# Shaping a minibinder for a Salmonella exported protein

A leucine in a loop of the target, a putative exported protein from Salmonella enterica I, lies against side chains from both the first and third helices of a 94-residue binder. All structures and outcomes here are computed, with no affinity measured.

Target sequence: MALTWIREGEWRKARAWLMLRPNDSKSIYNLKLIKDKQSALPPPVFAAGEYWRYAGRASWNVLSVKALPTPSRYQVNFQGHWFGLMGIYFGPNIGEFSATVTLENDKAIVALRESDDIHCDISLVFSSETIDASTDTFVDCGFGANVRADGHYLRVE

Starting binder: SLKGKPMTKKSKRILKYASDLFFDAKYYLKFVQKLYKGVKEERVIKFISELEKIFKKMLSALKNFKEFESEKDFINYFMGLFNRFDEVVDEFEN

Structure prediction before any mutation:
């Protein structure tokens, strides 16, 4: 998968794949190669972008962040997957949300309250190249079983 | 406790959540029991035995859902069991 993204010039997506096996000799070579190419691109406009966290079986959990016209306001979309022990036969469990948030001091909170049964807060801490997501609960977010929004995400766009 | 209370929407959702994970573990356990039928290797016997122990506890938790003080207490206990089941599988396969 990383070679496909290298051929397409998607250096950050290729980097996300290579970082799954960072000590492999081909990964080390390709990470060095694409670092120079990535450095030649304009820096991304903070905090909008697409951010990936590996979900297994060639799938990614995705946070997509779009700047809104109002300063400090963003649309955050999540698409998540979890492949269970029998995931090859049953496919993944799925979870998603769409929320508008305010970014303050590089932090935002996604508050999911869609019904009496959905009650979770997902804290997002942004850097130029990452999101660190955390939550006090993963079972009350309305996702399919064991789908998680929390974790470390790498910017790919 | 949940004892004596009618099944709420929240309780049904939490049970469905746990049930989905329970069936994933059940099918996996049945698969490896069939795959290793008759195998006498100590490592394999211990693997299957450990999974069976955890599975029985998950089943018991589902059957005794209403003995828990809350949905939160139930799901925290159940997720601990499922995560342990998953760890045993990962250690054996890797």
């Amino acid at each position: 998968m990383a070679l496909t993204w290298i051929r397409e010039g998607e250096w950050r997506k290729a980097r996300a794949w290579l970082m799954l096996r960072p000590n492999d000799s081909k990964s080390i070579y390709n990470l060095k190669l694409i670092k120079d190419k990535q450095s030649a691109l304009p820096p991304p406009v903070f905090a909008a972008g697409e951010y990936w966290r590996y979900a297994g079986r060639a799938s990614w959990n995705v946070l997509s962040v779009k700047a809104l016209p109002t300063p400090s306001r963003y649309q955050v979309n999540f698409q998540g997957h979890w492949f269970g022990l029998m995931g090859i036969y049953f496919g993944p469990n799925i979870g998603e949300f769409s929320a508008t948030v305010t970014l303050e001091n590089d932090k935002a909170i996604v508050a999911l309250r869609e019904s009496d049964d959905i009650h979770c807060d997902i804290s997002l801490v942004f850097s130029s190249e990452t999101i660190d997501a955390s939550t006090d609960t993963f079972v009350d977010c309305g996702f399919g079983a064991n789908v998680r929004a929390d974790g470390h995400y790498l910017r790919v766009e | 406790s949940l004892k004596g209370k009618p099944m709420t929407k929240k309780s049904k959702r939490i049970l469905k959540y746990a049930s989905d994970l329970f069936f994933d573990a059940k099918y996996y356990l049945k698969f490896v029991q069939k795959l290793y039928k008759g195998v006498k290797e100590e490592r394999v016997i211990k693997f299957i035995s450990e999974l069976e122990k955890i599975f029985k506890k998950m089943l018991s938790a589902l059957k005794n859902f209403k003995e828990f003080e809350s949905e939160k207490d139930f799901i925290n206990y159940f997720m601990g069991l499922f995560n342990r089941f998953d760890e045993v599988v990962d250690e054996f396969e890797n």

That leucine is the target's L85. Each step changes the binder and is compared with the current lead, initially the starting design.

## R13K

What happens when lysine replaces arginine in helix 1?

R13K is predicted to diminish binding sharply. R13 lies against the target's D117 and hydrogen-bonds to its V139 backbone, while the variant has no reliable pose. Lysine keeps the charge, so arginine's reach and broad hydrogen-bonding tip probably matter.

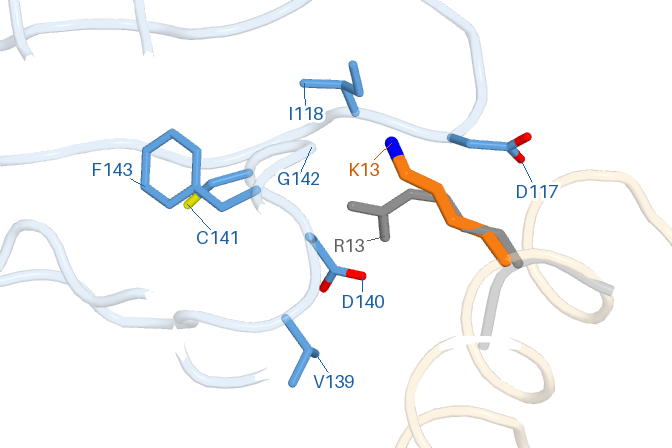
R13K overlaid on the earlier pose near the target's D117, V139 and D140, with the old side chain gray, the new one orange and target residues blue. Each close-up shows one of several predicted models, with close polar atoms joined by dashes; a bond that most other predictions lack is treated as absent in the text.

## I14P

How does proline fare one position along?

I14P ranks far lower. I14 only grazes the target's D140, yet the variant cannot be placed with confidence. Proline lacks a backbone NH and may distort helix 1.

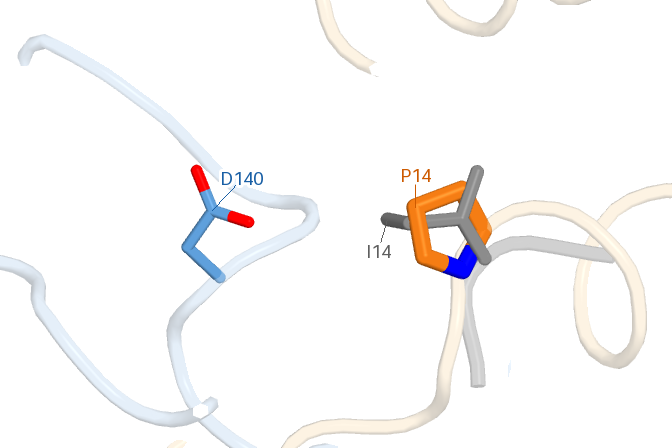
I14P overlaid on the earlier pose beside the target's D140.

## K9H

What does histidine do near the start of helix 1?

K9H ranks higher and becomes the current lead. Both side chains just brush the target's D117, so the contacts leave the gain unexplained.

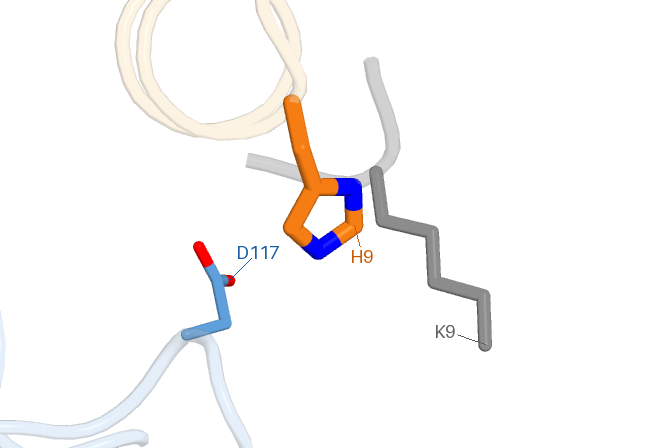
K9H beside the target's D117.

## Y28M

What follows from trading a helix 1 tyrosine for methionine?

Y28M is predicted to destabilize the complex greatly. Y28 rests on the target's L85 and M86, and no dependable pose emerges without it. A flexible chain may cover these hydrophobic residues less well than a flat ring.

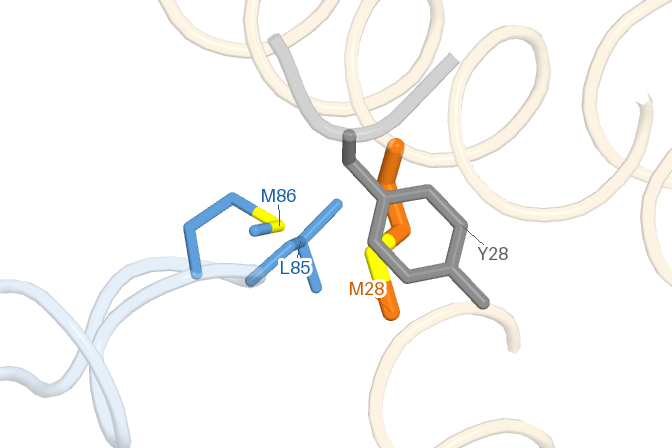
Y28M beside the target's L85 and M86.

## A25Y and F31L

What if one helix 1 side chain grows while another shrinks?

The pair ranks much lower, and its placement is uncertain. In the current lead, A25 skims the target's L85, and F31 its M86 and Y89. Tyrosine may crowd the loop, or leucine may remove useful bulk.

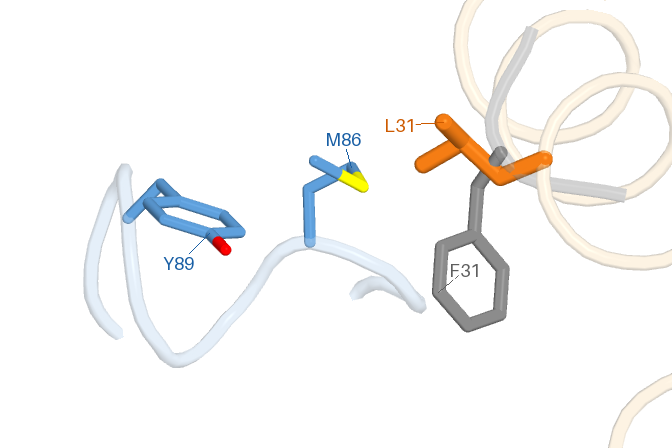
F31L beside the target's M86 and Y89.

## D24E and A25G

How do glutamate and glycine work in the middle of helix 1?

Together they are predicted to diminish binding greatly. D24 sits against the target's G84 and L85 and hydrogen-bonds to the backbone of its L85 and M86. The variant has no trustworthy pose. The longer acid might fit poorly, or glycine might loosen the helix.

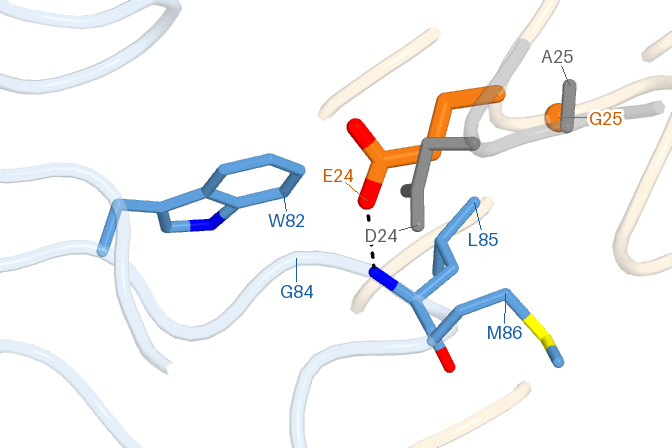
D24E and A25G near the target's W82, G84, L85 and M86.

## M79H

What comes of placing histidine in helix 3?

M79H is predicted to boost binding and joins K9H in the current lead. Like methionine, histidine contacts the target's F138, but it also reaches N146. A polar ring plausibly suits this pairing of aromatic and amide neighbors.

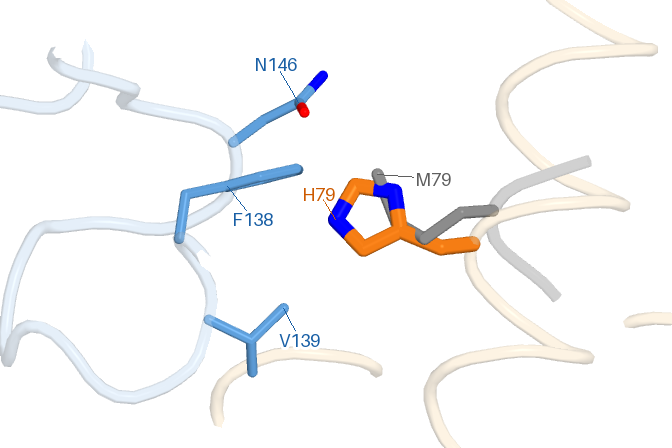
M79H near the target's F138, V139 and N146.

## H9K

What does returning position 9 to lysine do now?

H9K ranks about the same, so the current lead keeps histidine. Lysine makes fuller contact with the target's D117, but the binder's K10 and R13 stop resting against that residue. These shifts may cancel out.

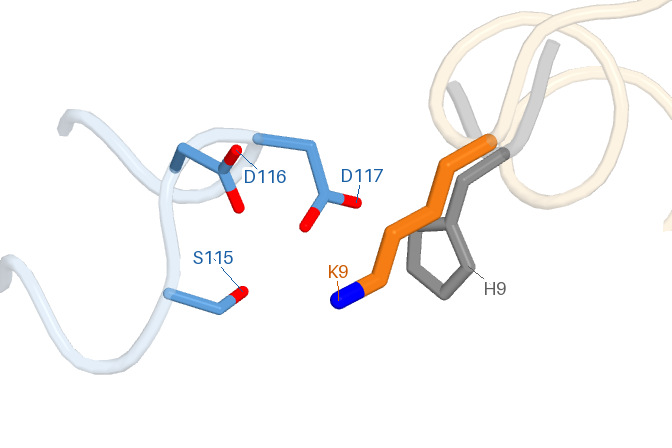
H9K near the target's S115, D116 and D117.

## L21Q and Y27T

How do glutamine and threonine fare along helix 1?

The complex is predicted to be strongly destabilized. L21 nestles against the target's W82 and A145, and Y27 against its M86 and F90, whereas the variant's pose is unresolved. Either change could weaken hydrophobic contact.

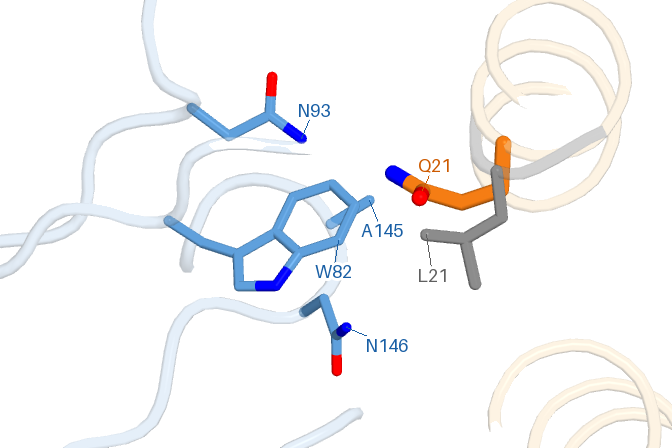
L21Q overlaid on the earlier pose near the target's W82, A145 and N146.

## Y17R

What happens with arginine at position 17 of helix 1?

Y17R ranks far lower and yields no credible pose. Y17 lays its ring on the target's V139 and A145 and hydrogen-bonds to the N146 backbone. A flexible, charged side chain probably cannot do both jobs.

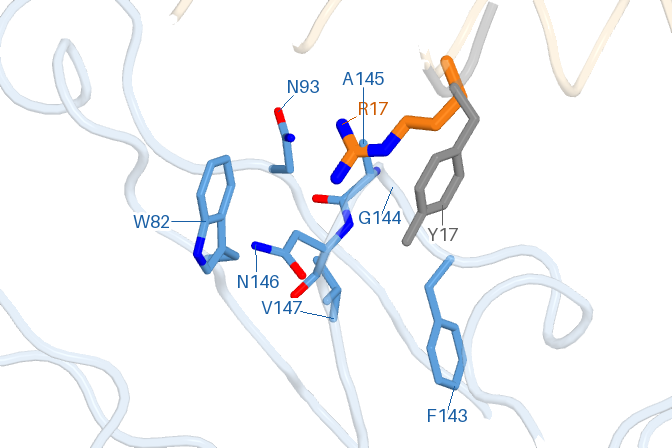
Y17R overlaid on the earlier pose near the target's W82, A145 and N146.

## K26F

What effect does phenylalanine have at position 26 of helix 1?

K26F leaves predicted binding essentially unchanged and is not kept. Neither side chain contacts the target consistently, which probably explains the indifference.

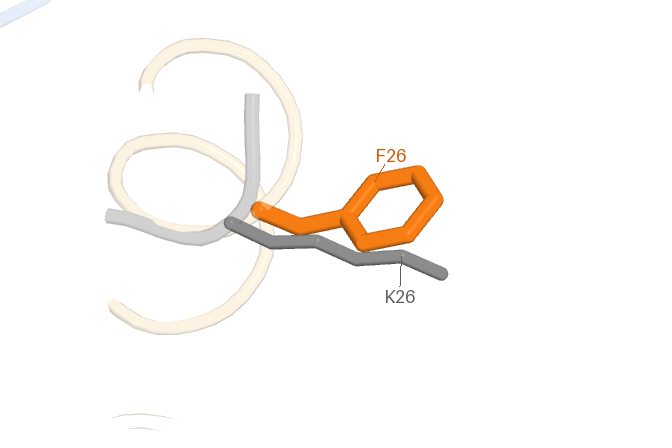
K26F, with no target residue close enough to draw.

## H9K and D86E

What if lysine at position 9 comes with a longer acid in helix 3?

The pair is predicted to stabilize the complex, and both changes enter the current lead. K9 forms a salt bridge with the target's D117, and E86 settles against the target's L85, which D86 only grazed. R13 loses its snug contact with D117 but has a salt bridge and a backbone hydrogen bond to it.

Since H9K alone was neutral, glutamate's extra reach may contribute, either by itself or together with the lysine.

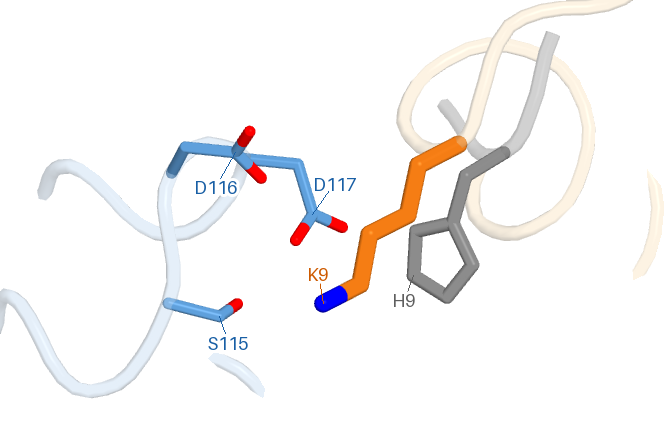
H9K near the target's S115, D116 and D117.

## A25F and V89W

How do new aromatic rings in helices 1 and 3 fare?

Predicted binding is greatly diminished. The binder's A25 lightly touches the target's L85 and the binder's V89 rests on it, but the variant finds no convincing pose. Either ring could overfill the space around that leucine.

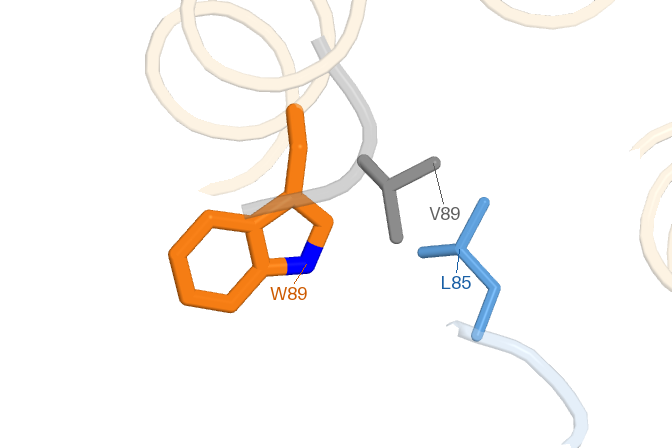
V89W overlaid on the earlier pose beside the target's L85.

## Y17K and L21H

What do lysine and histidine do on neighboring turns of helix 1?

This variant ranks much lower, with no reliable placement. It replaces the side chains covering the target's V139, A145 and W82. As with Y17R and the pair containing L21Q, more polar residues may suit this surface poorly, though neither change is isolated here.

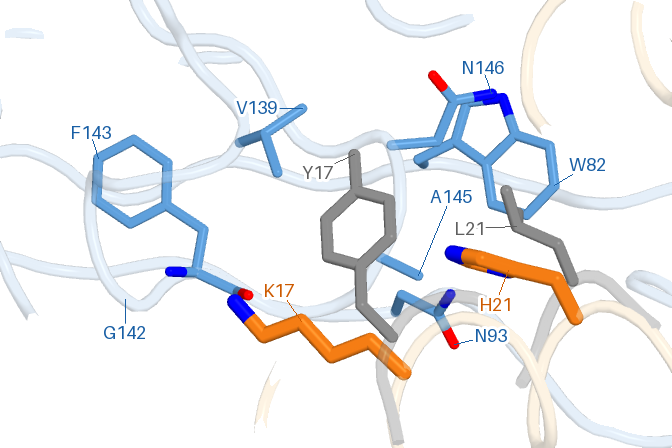
Y17K and L21H overlaid on the earlier pose near the target's W82, V139, A145 and N146.

## R13Y and D24E

What results from combining tyrosine and glutamate in helix 1?

The changes are predicted to destabilize the complex considerably. Y13 touches the target's D117 and keeps the V139 backbone hydrogen bond. It loses arginine's salt bridges to D117 and D140, its bond to the D117 backbone and its contact with I118.

E24 keeps the backbone hydrogen bonds but leans on the target's W82 instead of L85, and the binder's Y27 leaves the target's M86. Lost charge pairing, the shifted fit or both could be responsible.

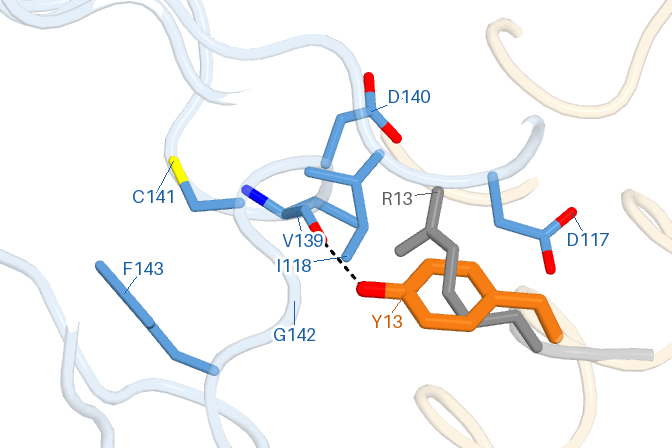
R13Y near the target's D117, I118, V139 and D140.

## D24K

What does reversing the charge at position 24 do?

D24K ranks far lower, and its pose is uncertain. Aspartate can accept hydrogen bonds from the backbone NH groups of the target's L85 and M86. Lysine's side chain cannot, which likely removes an anchor.

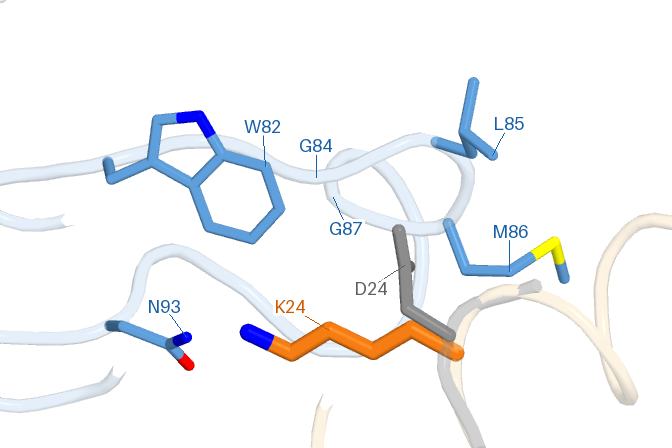
D24K overlaid on the earlier pose near the target's G84, L85 and M86.

## R13F and L21M

How do phenylalanine and methionine fare together in helix 1?

They are predicted to diminish binding steeply, leaving no dependable pose. Phenylalanine cannot make R13's salt bridges to the target's D117 and D140, and methionine may fit its W82 and A145 less neatly than leucine. Their separate effects are unknown.

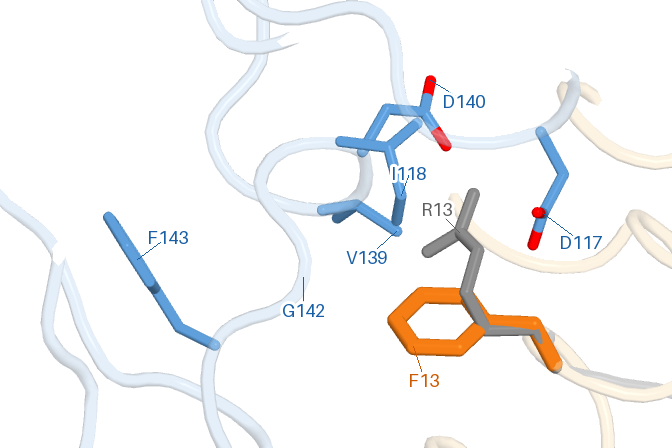
R13F overlaid on the earlier pose near the target's D117, I118, V139 and D140.

## What the target asks of a binder

The best design comes from the H9K and D86E step. It ranks far higher than the start and has a confidently predicted interface. With position 9 back to lysine, it differs from the start only by M79H and D86E.

Final binder: SLKGKPMTKKSKRILKYASDLFFDAKYYLKFVQKLYKGVKEERVIKFISELEKIFKKMLSALKNFKEFESEKDFINYFHGLFNRFEEVVDEFEN

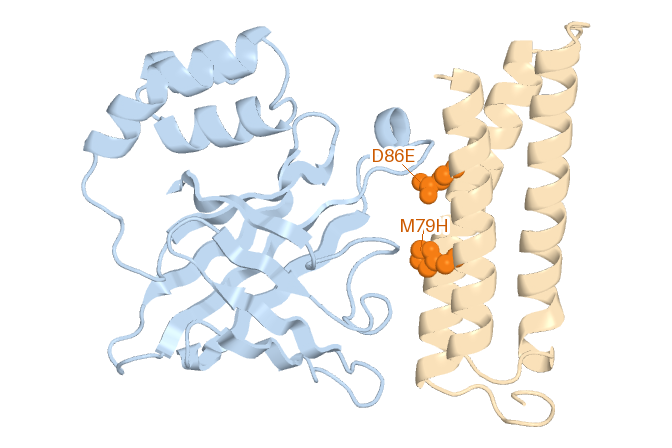
The final complex, with the target pale blue, the binder pale orange and the changed side chains, H79 and E86, as orange spheres.

In helix 1, the predictions favor arginine at 13 for the target's D117, D140 and V139 backbone, tyrosine at 17 for its V139, A145 and N146, and aspartate at 24 for the backbone of its L85 and M86. Tyrosine at 28 covers those same loop residues. L21 and Y27 supply further hydrophobic contact, though they were changed only in pairs. Position 9 accommodates lysine or histidine.

In helix 3, the predictions favor histidine at 79 for the target's F138 and N146 and, alongside K9, glutamate at 86 for the target's L85. The binder's I75, F82, F85 and V89 complete the hydrophobic face.

The predictions disfavor proline at 14, methionine at 28, positive charge at 17 or 24, and even lysine in place of R13. On the weaker evidence of paired changes, they also discourage glutamate at 24, polar residues at 21 and large rings at 25 or 89, beside the target's L85.